# Fitting an antibody Fv to a stress-response A/B barrel protein

The target, a stress-response A/B barrel domain-containing protein from the Bacteroidota/Chlorobiota group: MLKHIVMFKLKEDYQGKDKSSLAKEIKEALEKLPSLIPQIKHYEVGINQLDDPRAYDIVLVSAFENKDELEIYRNHSAHKKTLEFILERALDAKVVDYFI

The starting Fv: VH: EVQLQESGPSLVKPSQTLSLTCSVTGDSVENIYLSWIRKFPGNKLEYMGYITNTGKTYYHPSLKSRISITRDTSKNQHYLQLSSVTTEDTATYYCANRKLDYWGEGTLVTVSA VL: DIVLTQSPATLSVTPGDSVSLSCRASQSVFLQLHWYQQKSHESPRLLIKYAFLQASGIPSRFSGSGSGTDFTLSINSVETEDFGMYFCQQSYSRPLTFGGGTKLEIK

Predicted starting complex, target first:
């Protein structure tokens, strides 16, 4: 199994919406993907709840069978649309991929 | 499909105000953000500013004292005015949406005595 | 202002060659880097958005990569219609800025 973990740091506002609203929109968009992309084995989206100057705003915790299955997910049209939606609202992202 | 077309004079004298119109079809100026960009001789591009769907504006700091972007919702147009022009304002002027995926054809404006 | 430096200034190639165009930002722009093509007598055309996402209708021979400060536009097997100017543009912070461009020309 391959774990794919991504943290996003969001803009303070975008098109009149504050960071909290942006995080909720992103969570909703991401949570649609498991029903569209069968390669997803685990998919959890969390919004940061604790105050810390090092904290990012939203995390994706996902799992795939292997590297090839992750690549199918990355290239899937639904994922690309969702990623563009996120990147309009994001300032930074960090990724950790590891085998279990 | 959104379409954008620039119009206005091709020649402007120094110290005058450059005035350009962007005509919008396929959507209302009340629904989209509209930008002005210019391309100088030598292929340098400059993002000049934009007007939001509610009429708020953002201007490049170097132009802020001379630039005005406005709109007329009844004509479905938006406008660029640049005051006190010099020969350094000679450029091809484009209107575009904020994401810069729809561009007008551009209009060359020459500032010359 | 975030300065975008494109290199080379001019790239002379034969159709069928594969090429890479560079854009370097003076500070991190994350993935907020976009690529445009401008052919003679045409308006700029968006090719790549957010470093690596192809715009609608763009041929698969165009691809983008990079993040932070260093970005690349790759053209696999250049075609005759690909000659022209290429610009990068950042949307990370105001003011929005463009690179100085790379001219892709026939050898």

The site spans a target helix (Leu83, Glu84, Leu87, Glu88), the following Ala90, a strand (Leu91 to Ala93) and loop residues from Lys11 to Gly16. Binder residues are marked VH or VL and numbered sequentially along each chain; unmarked residues are the target's.

All structures and binding effects here are computed, not measured. Each mutant is built from and compared with the incumbent, the best design so far.

## 1. VL Phe30Tyr and Leu31Arg

Problem: VL Phe30 lies against Leu87 and Ala90 through Ala93, while VL Leu31 touches Leu87. What do tyrosine and arginine do here?

Solution: The modelled interface deteriorates sharply, and no reliable pose emerges. A hydroxyl and a charge may suit this largely nonpolar patch poorly.

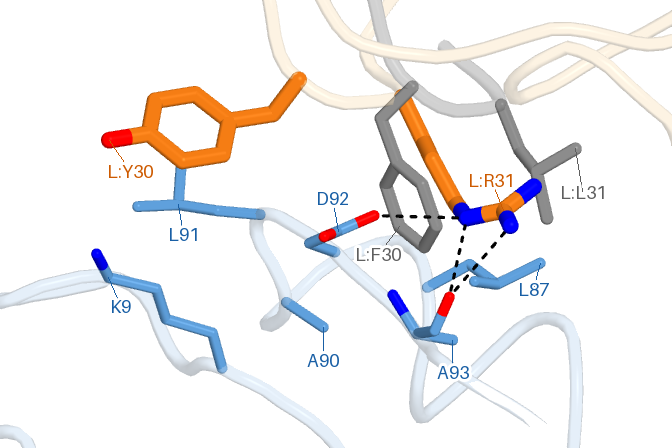
VL Phe30Tyr and Leu31Arg near Leu87 and Ala90 to Ala93, with old side chains gray, new ones orange and target residues blue. Each close-up shows one of several predicted models, with close polar atoms joined by dashes; the text goes by what most predictions agree on, which may be fewer bonds.

## 2. VL Phe30Leu

Problem: How does leucine compare with the VL Phe30 ring, which spans helix and strand?

Solution: It is predicted to be deleterious. Leucine keeps Leu91 and Asp92 but loses Leu87, Ala90 and Ala93. VL Leu31 trades Leu87 for Asp92 and Ala93, VL Gln32 loses its hydrogen bond to Leu87, and VL Tyr50 leaves Glu84. Hydrophobicity without the ring's breadth seems insufficient.

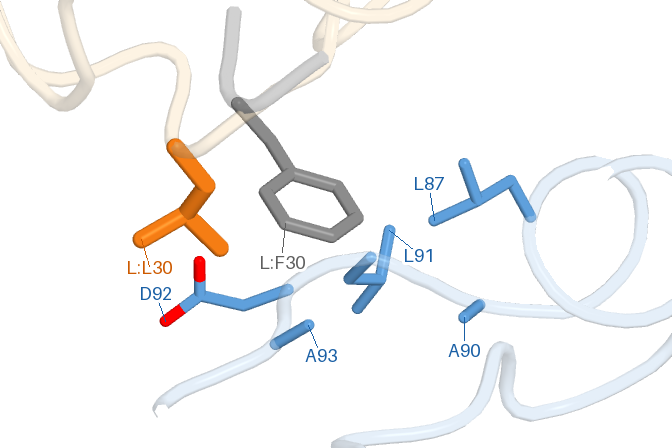
VL Phe30Leu beside Leu87 and Ala90 to Ala93.

## 3. VL Phe30Leu and Lys49Tyr

Problem: VL Lys49, a framework residue, forms a salt bridge with Glu84. What if it becomes tyrosine alongside the same leucine edit?

Solution: This mutant is expected to be a much weaker binder and cannot be placed with confidence. It fares worse than VL Phe30Leu alone, suggesting that the lysine's charge pairing matters.

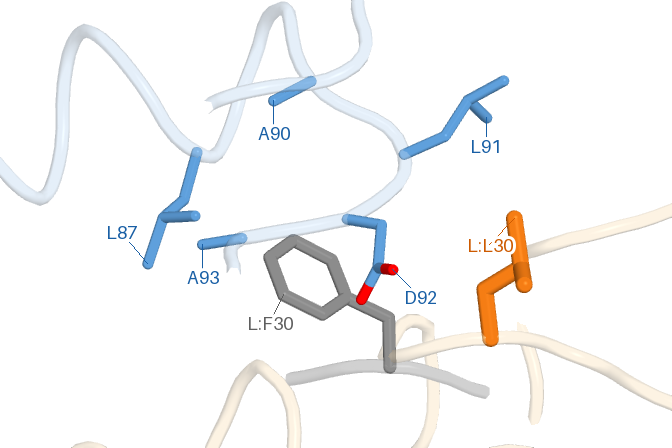
VL Phe30Leu with Leu87, Leu91 and Asp92.

## 4. VL Tyr50Thr and Leu53Ser

Problem: VL Tyr50 covers Glu84, Leu87 and Glu88, and VL Leu53 meets Lys80 and Glu84. How do small polar replacements fare?

Solution: They are predicted to be strongly deleterious, leaving the binding geometry uncertain. Threonine and serine probably cover too little of the helix.

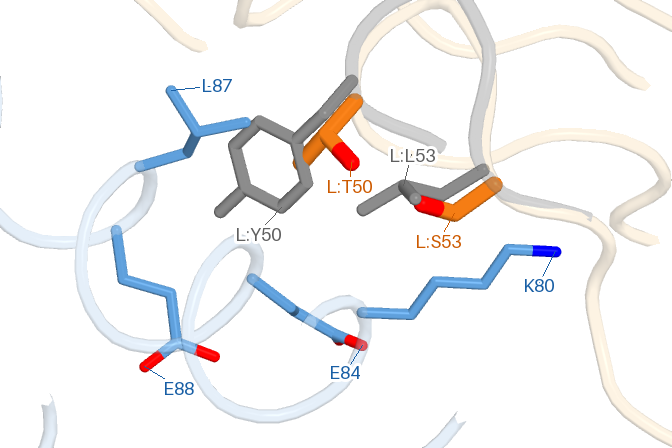
VL Tyr50Thr and Leu53Ser overlaid on the incumbent's pose, near Lys80, Glu84, Leu87 and Glu88.

## 5. VL Lys49His and Tyr50Leu

Problem: Both original residues contact Glu84. What happens with histidine and leucine?

Solution: The modelled interface deteriorates badly, with no dependable pose. Histidine, shorter and mostly uncharged, is unlikely to keep the salt bridge, and leucine lacks tyrosine's flat face.

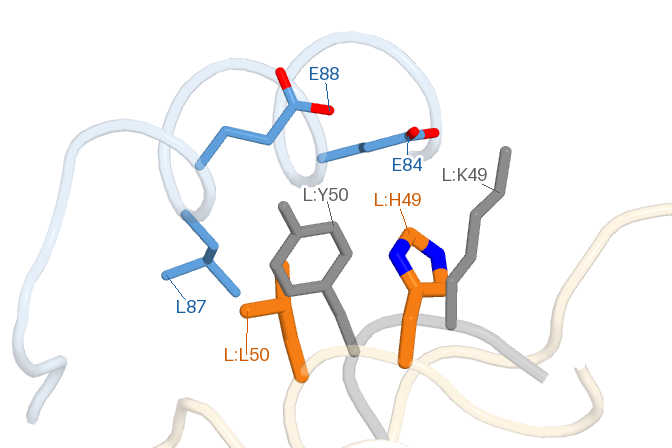
VL Lys49His and Tyr50Leu facing Glu84, Leu87 and Glu88.

## 6. VL Tyr50Asn and Tyr92Ile

Problem: VL Tyr50 rests on the helix and VL Tyr92 on Leu91. What follows from exchanging both rings?

Solution: A much weaker binder is expected. Its placement is unresolved, so lost aromatic packing is only a plausible cause.

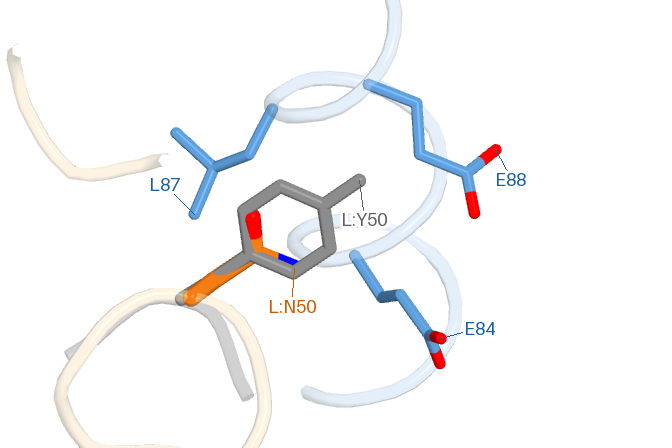
VL Tyr50Asn beside Glu84, Leu87 and Glu88.

## 7. VH Thr52Ser and VL Arg94Lys

Problem: Neither original residue touches the target consistently. What do conservative swaps do?

Solution: The pair is predicted to be beneficial, and this mutant becomes the incumbent. Neither new side chain makes a steady contact, so the contacts leave the gain unexplained.

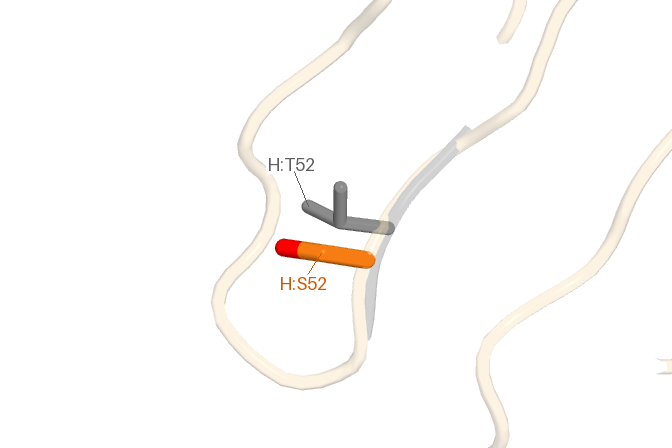
VH Thr52Ser, with no target residue close enough to draw.

## 8. VH Arg98Lys with VL Phe30Leu, Gln32Thr and Tyr50Phe

Problem: VH Arg98 hydrogen-bonds to Tyr14, and VL Gln32 to the backbone of Leu87 and Ala90. VL Phe30 and VL Tyr50 share Leu87. What if all four change?

Solution: The modelled interface deteriorates greatly, and the pose shifts. VH Lys98 loses Tyr14, VL Leu30 holds only Leu91 and Asp92, and VL Phe50 keeps Leu87 and Glu88 but not Glu84. VL Thr32 leans on Leu91, perhaps too short for the backbone bonds. No single edit can be blamed.

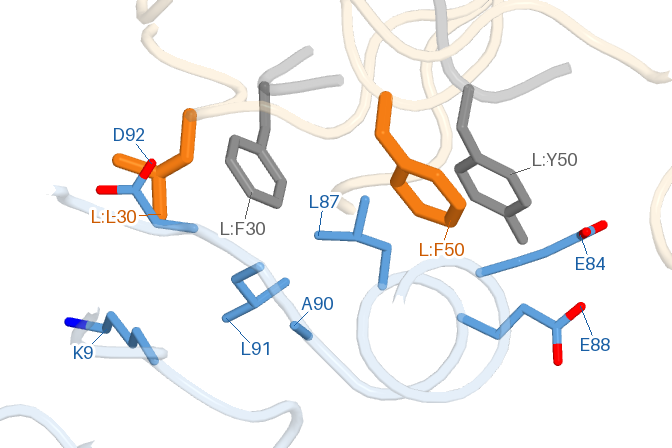
VL Phe30Leu and Tyr50Phe among Glu84, Leu87, Glu88, Leu91 and Asp92.

## 9. VH Lys99Asn with VL Leu31Ala, Lys49Arg and Phe52Met

Problem: VH Lys99 pairs with Glu88 and VL Lys49 with Glu84, while VL Leu31 touches Leu87 and VL Phe52 touches Leu83. How does editing these helix contacts play out?

Solution: The set is predicted to be highly deleterious and yields no trustworthy pose. Arginine preserves a charge, but asparagine cannot form a salt bridge, and the smaller hydrophobic residues may loosen packing.

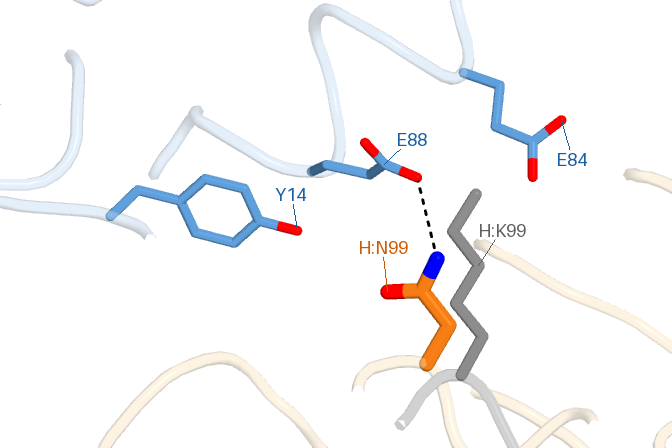
VH Lys99Asn near Tyr14, Glu84 and Glu88.

## 10. VL Tyr50Met and Tyr92Ala

Problem: These tyrosines contact the helix and Leu91, respectively. What do methionine and alanine offer?

Solution: The mutant is expected to be a far weaker binder. VL Met50 retains Leu87 and Glu88 but loses Glu84, VL Ala92 has no steady partner, and VL Gln32 loses its bond to Ala90. The rings may support neighbouring contacts as well as their own.

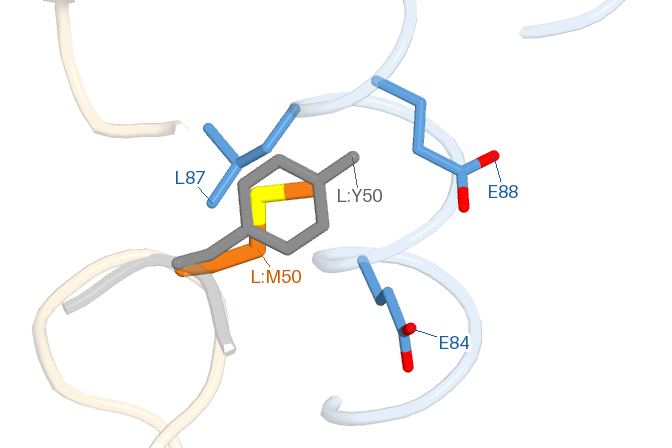
VL Tyr50Met with Glu84, Leu87 and Glu88.

## 11. VH Tyr33Trp, Thr57Gly and Arg98Phe with VL Val29Ile

Problem: VH Tyr33 grazes Gln15 and VH Arg98 hydrogen-bonds to Tyr14; VH Thr57 and VL Val29 lack steady contacts. What does this combination do?

Solution: The modelled interface improves, and all four edits enter the incumbent. VH Trp33 settles against Gln15, and VH Phe98 against Tyr14 and Gln15, while the other two remain disengaged. Aromatic packing on the loop is the likely reason, though no edit is tested alone.

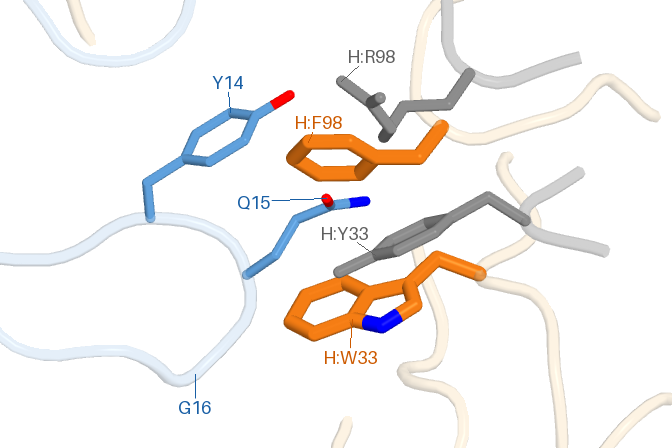
VH Arg98Phe and Tyr33Trp beside Tyr14, Gln15 and Gly16.

## 12. VH Phe98Tyr with VL Gln32Glu, Ser91Ala and Tyr92Leu

Problem: VH Phe98 sits on Tyr14 and Gln15, VL Gln32 bonds to target backbone, VL Ser91 brushes Lys11, and VL Tyr92 meets Leu91. How do their replacements compare?

Solution: Together they are predicted to be deleterious. VL Glu32 gains a salt bridge with Lys11 but loses the backbone bonds, probably because it lacks glutamine's donor group. VH Tyr98 only skims Gln15, VL Ala91 makes no steady contact, and VL Leu92 keeps Leu91. The new charge pair apparently cannot offset the losses.

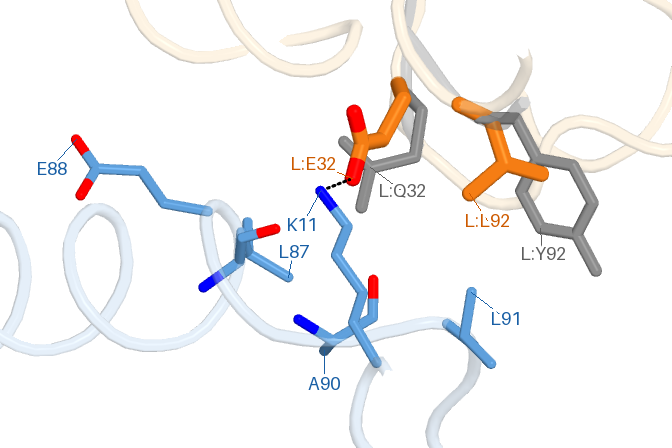
VL Gln32Glu and Tyr92Leu near Lys11, Leu87, Ala90 and Leu91.

## 13. VH Phe98Leu and Lys99Asp with VL Phe30Ile and Lys49Leu

Problem: The phenylalanines cover the Tyr14 loop and the helix-strand junction, and the lysines pair with Glu88 and Glu84. What comes of replacing them?

Solution: A far weaker binder is expected, with no well-defined pose. Both positive charges disappear, aspartate may repel Glu88, and the aliphatic residues probably cover less than the rings.

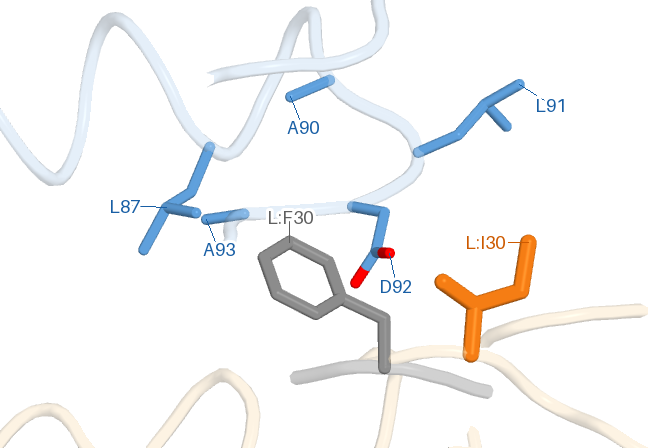
VL Phe30Ile beside Leu87 and Ala90 to Ala93.

## 14. VL Gln54Leu

Problem: VL Gln54 has no stable target contact. What does leucine change?

Solution: The edit is predicted to be neutral and is not kept. Leucine finds no partner either, consistent with a position outside the interface.

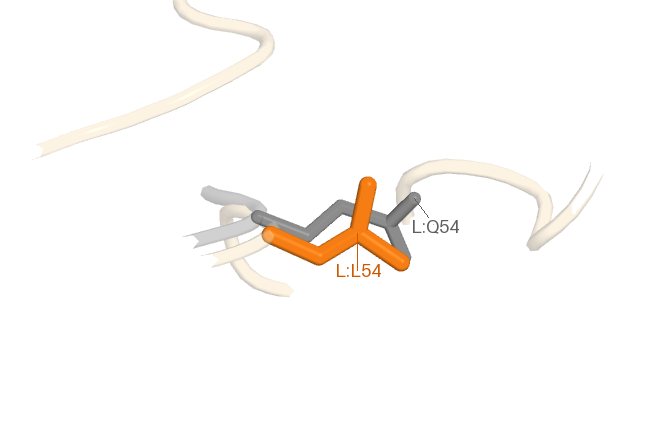
VL Gln54Leu, with no target residue within drawing range.

## 15. VL Phe30Glu and Lys49Asn

Problem: VL Phe30 reaches from Leu87 to Ala93, and VL Lys49 pairs with Glu84. How do glutamate and asparagine fare?

Solution: The modelled interface deteriorates severely, and the docking is uncertain. Glutamate would bring negative charge to nonpolar residues and Asp92, while asparagine would forfeit the salt bridge.

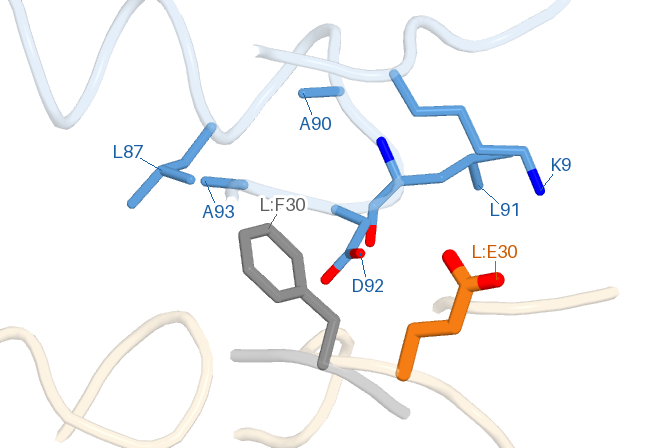
VL Phe30Glu near Leu87, Leu91 and Asp92.

## 16. VL Tyr50Ile and Leu53Lys

Problem: VL Tyr50 covers Glu84, Leu87 and Glu88, and VL Leu53 touches Glu84. What do isoleucine and lysine bring?

Solution: The mutant is expected to be a weaker binder. Both positions keep their partners, but VL Lys53 forms no salt bridge. VL Phe52 moves from Leu83 to Leu87, VL Lys49 loses its packing against Glu84, and VL Gln32 gains a hydrogen bond to Lys11. The rearranged surface may fit the helix less well.

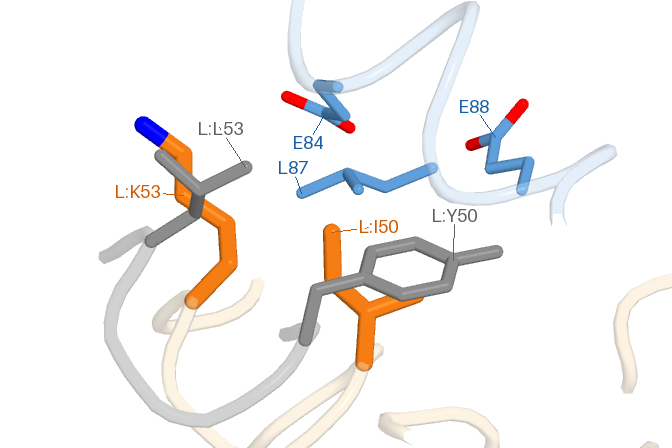
VL Tyr50Ile and Leu53Lys facing Glu84, Leu87 and Glu88.

## 17. VL Pro95Leu

Problem: VL Pro95, in CDR-L3, makes no lasting target contact. What happens with leucine?

Solution: The edit is predicted to be beneficial and joins the incumbent. VL Leu95 makes no steady contact itself, but neighbouring VL Lys94 gains a salt bridge with Asp13. Removing proline's backbone constraint may let that lysine reach the target.

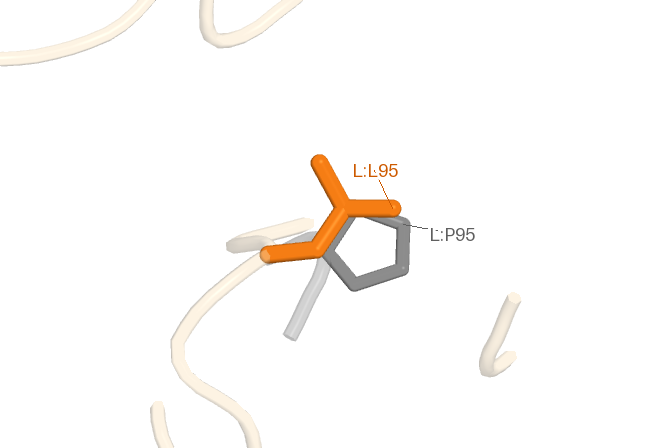
VL Pro95Leu, with no target residue near enough to show.

## What this target wants

Mutant 17 is the overall best and is expected to be a much stronger binder than the start. It carries VH Tyr33Trp, Thr52Ser, Thr57Gly and Arg98Phe, plus VL Val29Ile, Arg94Lys and Pro95Leu.

Its sequence: VH: EVQLQESGPSLVKPSQTLSLTCSVTGDSVENIWLSWIRKFPGNKLEYMGYISNTGKGYYHPSLKSRISITRDTSKNQHYLQLSSVTTEDTATYYCANFKLDYWGEGTLVTVSA VL: DIVLTQSPATLSVTPGDSVSLSCRASQSIFLQLHWYQQKSHESPRLLIKYAFLQASGIPSRFSGSGSGTDFTLSINSVETEDFGMYFCQQSYSKLLTFGGGTKLEIK

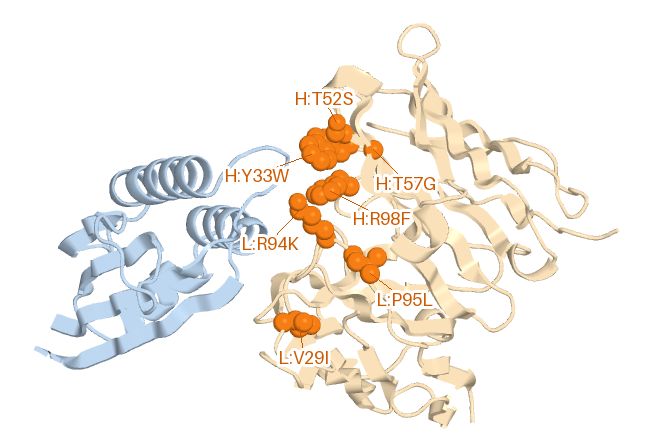
The final complex, with the target pale blue, the binder pale orange and side chains that differ from the start as orange spheres.

The predictions favor an aromatic core around Leu87, with VL Phe30 bridging helix and strand, VL Tyr50 along the helix, and the amide of VL Gln32 bonding to target backbone. VL Leu31, Phe52, Leu53 and Tyr92 supply the surrounding packing.

They also favor positive partners for the target's acids: VL Lys49 for Glu84, VH Lys99 for Glu88, and VL Lys94, with leucine next door, for Asp13. At Tyr14 and Gln15, the favored design uses the broad rings of VH Trp33 and VH Phe98.

The predictions argue against shrinking the core rings, adding polarity at VL positions 30 and 31, removing the helix-facing lysines, or giving up the backbone hydrogen bonds. Most of that evidence comes from combined edits; within the core, only VL Phe30 is tested alone.